# Tuning a minibinder against an alphaproteobacterial thioesterase-like protein

A valine on one of the target's helices sits at the heart of this site, beside the exposed edge of a β-strand. The target is a thioesterase-like protein from Alphaproteobacteria, and the binder is an 85-residue minibinder. All structures and binding effects below came from computational prediction, not from bench measurements.

Target sequence: MFTEAPLDCGRATVLPEWVDYNGHMNVGYYVLAIDQALDRSFDRFDCGKSYVERTNRSFFVLETHVRYLREVTVGAPLAFSFQLIGHDAKRLHYFIEMRHAEEGFLSATSEQIALHVDLGTRRTEVMPDHLQALFADMAAAHAALPAPEGLGRVMGLGRKS

Starting binder: GRILLSISKDKTVEEIYEELKEYFGVDDDEEVEEVIKEKYPFFEEALEFYEDENGEKFFSFYFYDMPIGDKKLIEAFVEIGKFIR

Initially, the binder's first strand paired with the target's Leu62, Thr64 and Val66, while its third helix lay against the target's Asn26 to Leu32. That stretch includes the valine, Val31. Every mutation below is in the binder.

## Round 1: Leu4Phe

It seems from the prediction that the Leu4Phe variant bound more strongly than the starting design. On the first strand, leucine had hydrogen-bonded through its backbone to the target's Thr64 and Val66 and rested against His65. Phenylalanine kept all this and also reached the target's Glu63. Its broader face probably covered the strand better, although the salt bridge from binder Arg2 to Glu63 disappeared. This became the current lead.

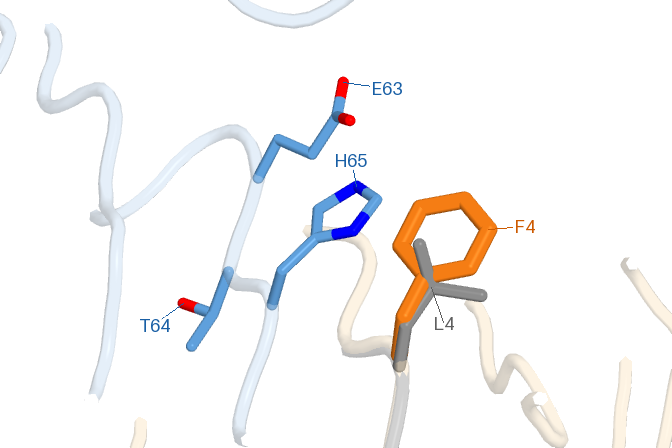
Leu4Phe beside target Glu63, Thr64 and His65, with the old side chain gray, the new one orange and target residues blue. Here and below, any dashes link polar atoms that lie close in one sampled model; the text follows the consensus of the predictions, so the two can differ.

## Round 2: Phe4Ser

Phe4Ser was flagged for lower predicted affinity than the current lead and was dropped. Serine preserved the backbone pairing and still touched the target's His65, but no longer reached Glu63. That suggests the ring added something beyond the strand pairing.

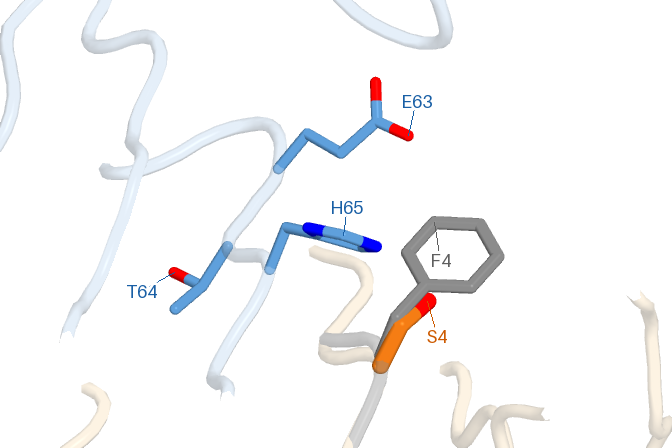
Phe4Ser with target Glu63, Thr64 and His65.

## Round 3: Ile3Asn

The computed consequence of Ile3Asn was greatly weakened binding, so isoleucine stayed. It had nestled among the target's Val31, Thr64 and Val66. Asparagine formed hydrogen bonds to Thr64 but let go of both valines. Those bonds were apparently poor compensation for putting an amide into a greasy groove.

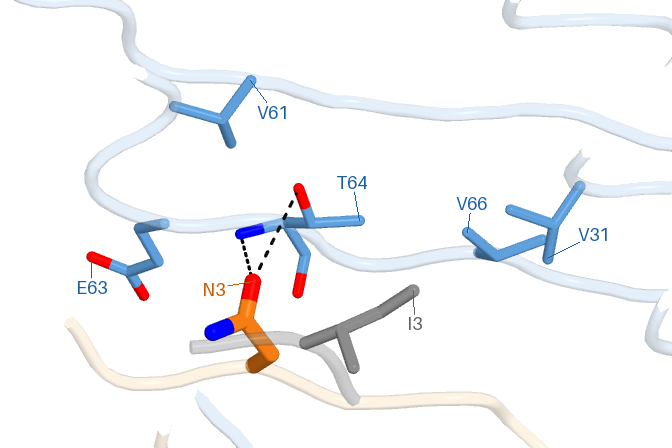
Ile3Asn with target Val31, Val61, Glu63, Thr64 and Val66.

## Round 4: Ser6Gln and Ile68Leu

Benchmarked against the current lead, the variant with Ser6Gln and Ile68Leu ranked higher for predicted binding. On the first strand, glutamine retained serine's backbone pairing with the target's Val66 and its hydrogen bond to Tyr68, and also leaned against Arg67 and Tyr68. In a binder loop, leucine kept isoleucine's contacts with the target's Asp35 and Thr64 but lost Val31. Glutamine's reach may have helped, though neither mutation was tested alone. Both were carried forward.

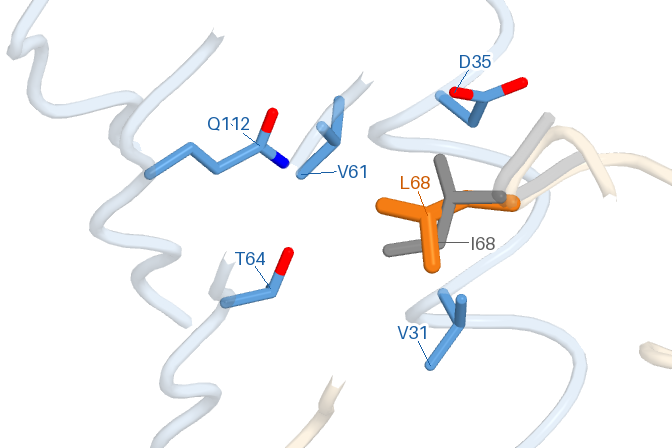
Ile68Leu with target Val31, Asp35, Val61, Thr64 and Gln112.

## Round 5: Tyr17Phe and Phe77Leu

Tyr17Phe and Phe77Leu came next, with essentially no net effect on modelled binding. Position 17, in the first helix, made no lasting target contact with either side chain. On the third helix, Phe77 had only grazed the target's Asn26, Gly28 and Val31 in this model, whereas leucine settled against Val31. Either hydrophobic residue seemed acceptable there. Neither mutation was kept.

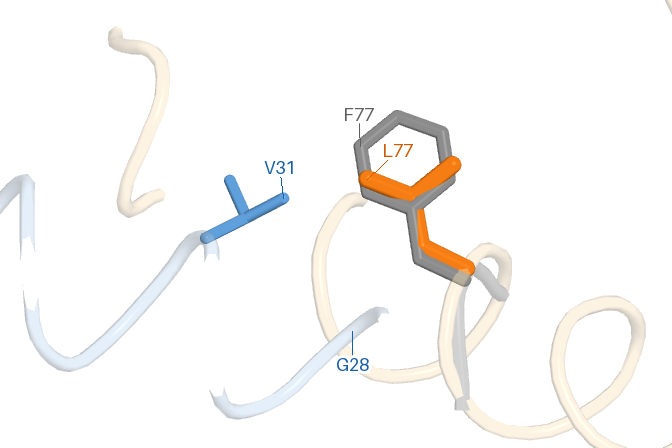
Phe77Leu with target Gly28 and Val31.

## Round 6: Tyr50Gln and Asn54Gln

The variant with Tyr50Gln and Asn54Gln appeared, in the model, to bind about as strongly as the current lead. Tyr50, on the second strand, had rested on the target's Val154, while glutamine merely skimmed Met155 to Gly158. In the following loop, Gln54 hydrogen-bonded to the target's Arg153, where asparagine had made no stable contact. A loss and a gain may have cancelled, and the pair was set aside.

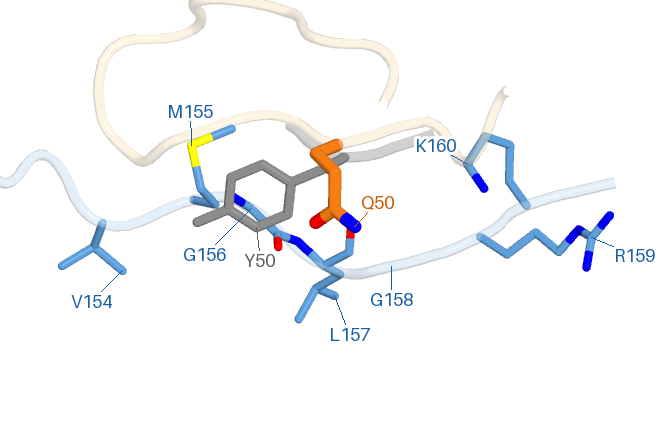
Tyr50Gln with the target segment from Val154 to Lys160.

## Round 7: Phe4Thr and Arg85Tyr

For Phe4Thr with Arg85Tyr, predicted affinity was sharply down. Like serine earlier, threonine kept the strand pairing but lost the target's Glu63. At the binder's C-terminus, tyrosine still touched the target's Val27 and Tyr68, but gave up Tyr30 and replaced arginine's salt bridge to Glu71 with uncharged contact. Either mutation could have hurt, and both were discarded.

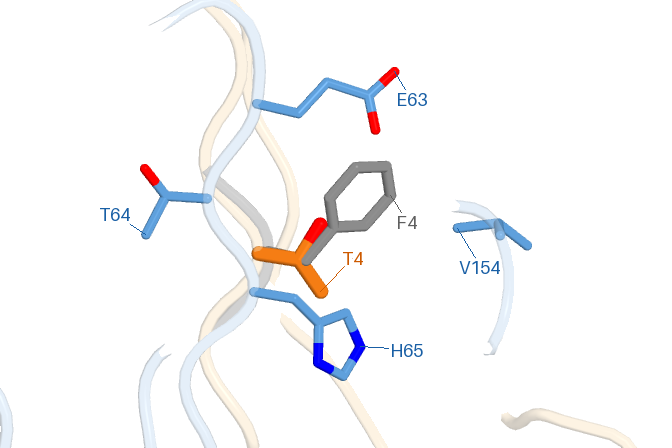
Phe4Thr with target Glu63, Thr64, His65 and Val154.

## Round 8: Glu53Asp, Asn54Gln and Phe63Tyr

Combining Glu53Asp, Asn54Gln and Phe63Tyr resulted in strengthened binding in the prediction. Glu53 had only brushed the target's Arg159, but aspartate lay against Val154 and hydrogen-bonded to its backbone. Gln54 again reached the target's Arg153, and Tyr63, on the third strand, came just within range of the target's Val61, which phenylalanine had not.

Binder Phe49 also gained backbone pairing with the target's Gly158 and contact with Arg159, while binder Tyr50 left Val154. The target's C-terminal tail thus seemed better seated along the second strand, though no single mutation can take the credit. All three entered the current lead.

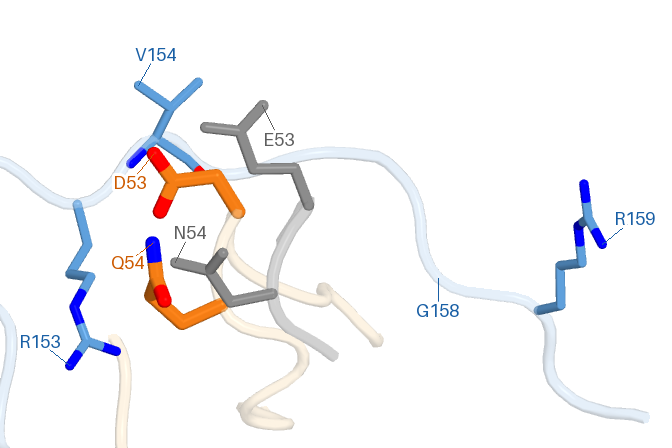
Glu53Asp and Asn54Gln with target Arg153, Val154, Gly158 and Arg159.

## Round 9: Asp52Trp

Compared with the current lead, Asp52Trp ranked lower for computed binding and was not kept. This second-strand aspartate had formed a salt bridge with the target's Arg153 and touched Met155. Tryptophan lay against Arg153 and Val154 with no charge to offer. Binder Phe49 and Glu51 also lost their backbone bonds to the tail, so the bulky ring may have disturbed the pairing.

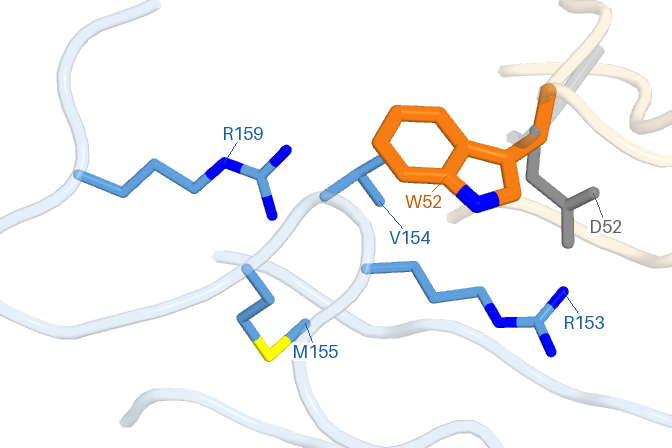
Asp52Trp with target Arg153, Val154, Met155 and Arg159.

## Round 10: Ile74Glu

The binder was changed by Ile74Glu, and a large impairment in predicted binding followed. From the third helix, isoleucine had covered the target's Tyr29, Val31 and Leu32, whereas glutamate held only Leu32. A carboxylate is costly to shield from water, which probably made it a poor match for this nonpolar patch. Isoleucine stayed.

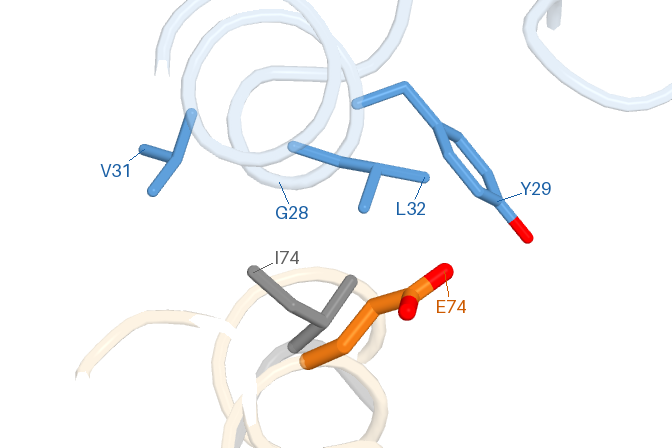
Ile74Glu with target Gly28, Tyr29, Val31 and Leu32.

## Round 11: Leu5Tyr

The Leu5Tyr variant looked, by prediction, to bind far less strongly than the current lead and was dropped. This first-strand leucine had touched the target's Val66, and tyrosine added Val27 and Val31. However, binder Phe77 lost Val31, and binder Gly69 lost its hydrogen bond to the target's Asp35. The larger side chain likely crowded its neighbours away from the target.

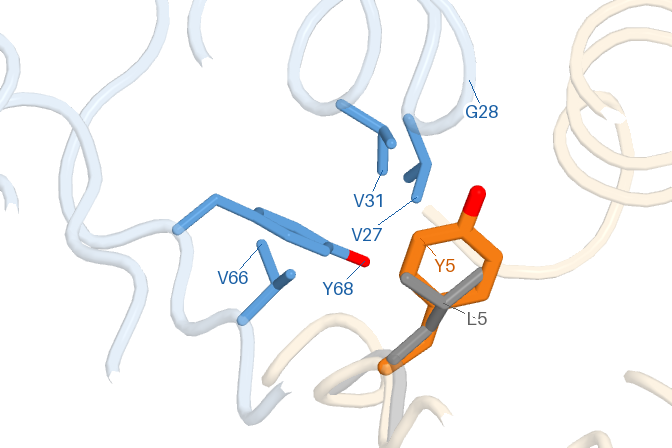
Leu5Tyr with target Val27, Gly28, Val31, Val66 and Tyr68.

## Round 12: Phe49Ser and Phe77Tyr

Phe49Ser with Phe77Tyr was flagged for a steep fall in computed affinity. Phe49 had paired with the target's Gly158 and lain along Arg159 and Lys160, but serine held none of these. Tyr77 touched the target's Val31 just as phenylalanine had. Losing hold of the tail is the more visible explanation, although the added hydroxyl at 77 cannot be cleared. Neither was kept.

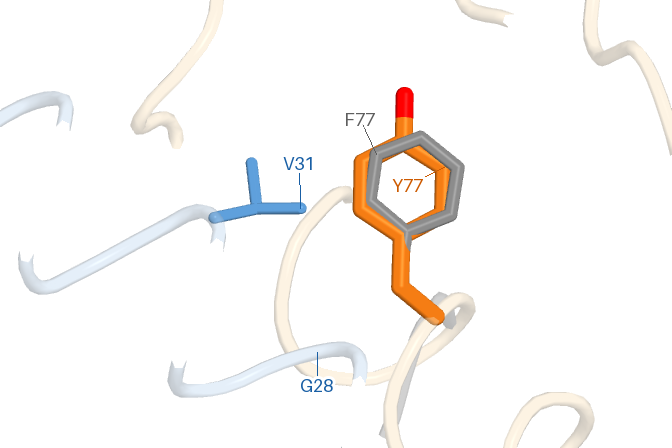
Phe77Tyr with target Gly28 and Val31.

## Round 13: Arg85Val

The modelled consequence of Arg85Val was weakened binding, and arginine stayed. Valine preserved contact with the target's Val27 and Tyr68 but could not form the salt bridge to Glu71. Tyrosine had lost the same bridge in round 7, so the positive charge probably mattered.

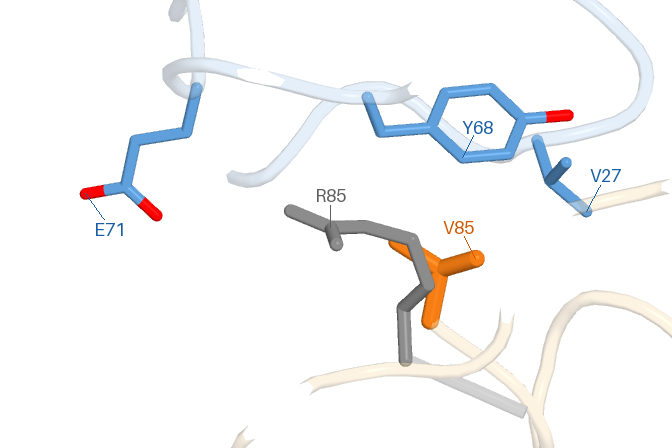
Arg85Val with target Val27, Tyr68 and Glu71.

## Round 14: Lys82Ile

Set against the current lead, Lys82Ile ranked lower for predicted binding and was discarded. Both side chains, on the third helix, only grazed the target's Asn26, so local contacts did not explain the result. Farther away, binder Phe49 and Asp53 lost some of their hold on the target's tail.

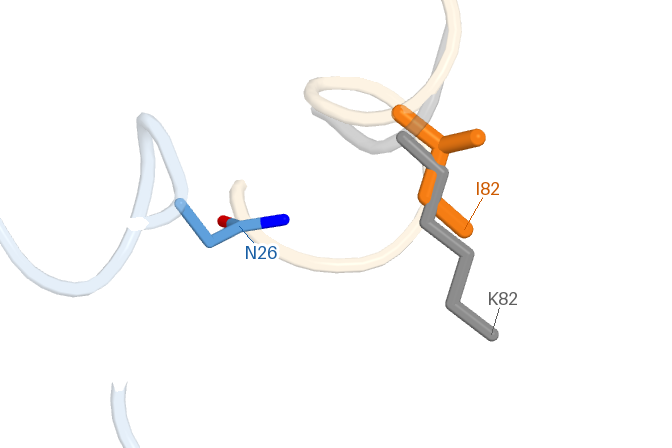
Lys82Ile with target Asn26.

## Round 15: Lys82Ala

With Lys82Ala, what followed was an impairment in computed binding, and lysine stayed. Alanine also made only slight contact with the target's Asn26, and binder Phe49 again slipped from Gly158 and Arg159. Since both a branched and a small replacement fared worse, lysine's charge or polarity may have helped indirectly.

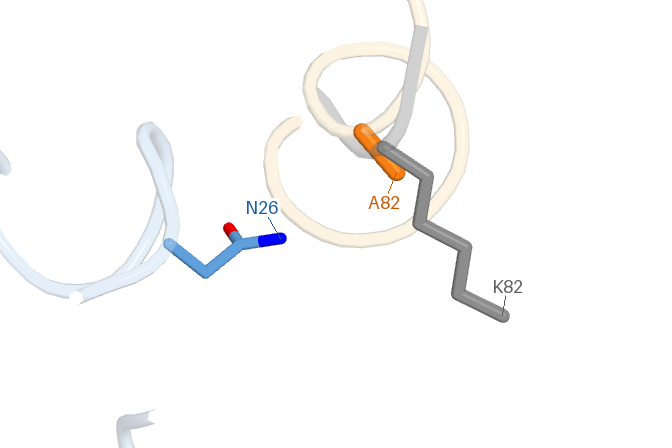
Lys82Ala with target Asn26.

## Round 16: Gly81Val

It seems the Gly81Val variant bound far less strongly than the current lead in the model, and it was dropped. Glycine had let the third helix pass close to the target's Asn26 and Val27. Valine pressed directly on Val27, while binder Phe49 lost Gly158 and Arg159. There was probably too little room for a branched side chain.

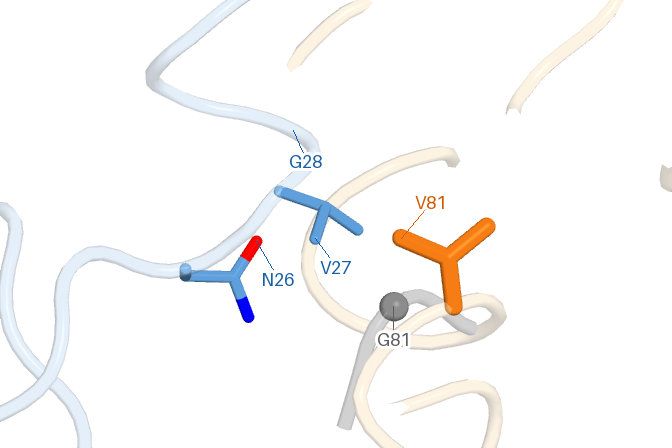
Gly81Val with target Asn26, Val27 and Gly28.

## The final design

The best design was the one from round 8, carrying Leu4Phe, Ser6Gln, Glu53Asp, Asn54Gln, Phe63Tyr and Ile68Leu. It ranked far above the start for predicted binding, with a confidently modelled interface.

Final binder: GRIFLQISKDKTVEEIYEELKEYFGVDDDEEVEEVIKEKYPFFEEALEFYEDDQGEKFFSFYYYDMPLGDKKLIEAFVEIGKFIR

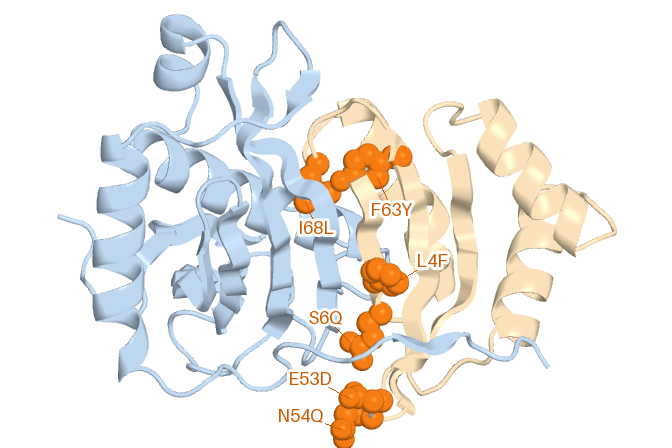
The final complex, with the target pale blue, the binder pale orange and side chains that differ from the start as orange spheres.

## What this target wants

The predictions favor a binder strand paired with the target's Leu62 to Val66, with a broad side chain such as Phe4 lying across Glu63 and His65. Around the target's Val31, they favor aliphatic residues at binder positions 3, 5 and 74, a hydrophobic residue at 77, and glycine at 81, near the target's Val27.

At the edges, they favor complementary charges, with binder Asp52 facing the target's Arg153 and binder Arg85 facing Glu71. The best design also held the target's tail through binder Phe49, Glu51 and Asp53, and Lys82 was preferred for unclear reasons.

The changes to avoid, by these predictions, are polar or charged groups on the nonpolar patch, extra bulk at binder positions 5 and 81, and replacing the charge of Asp52 or Arg85. A new contact was not enough when it came at the expense of the surrounding fit.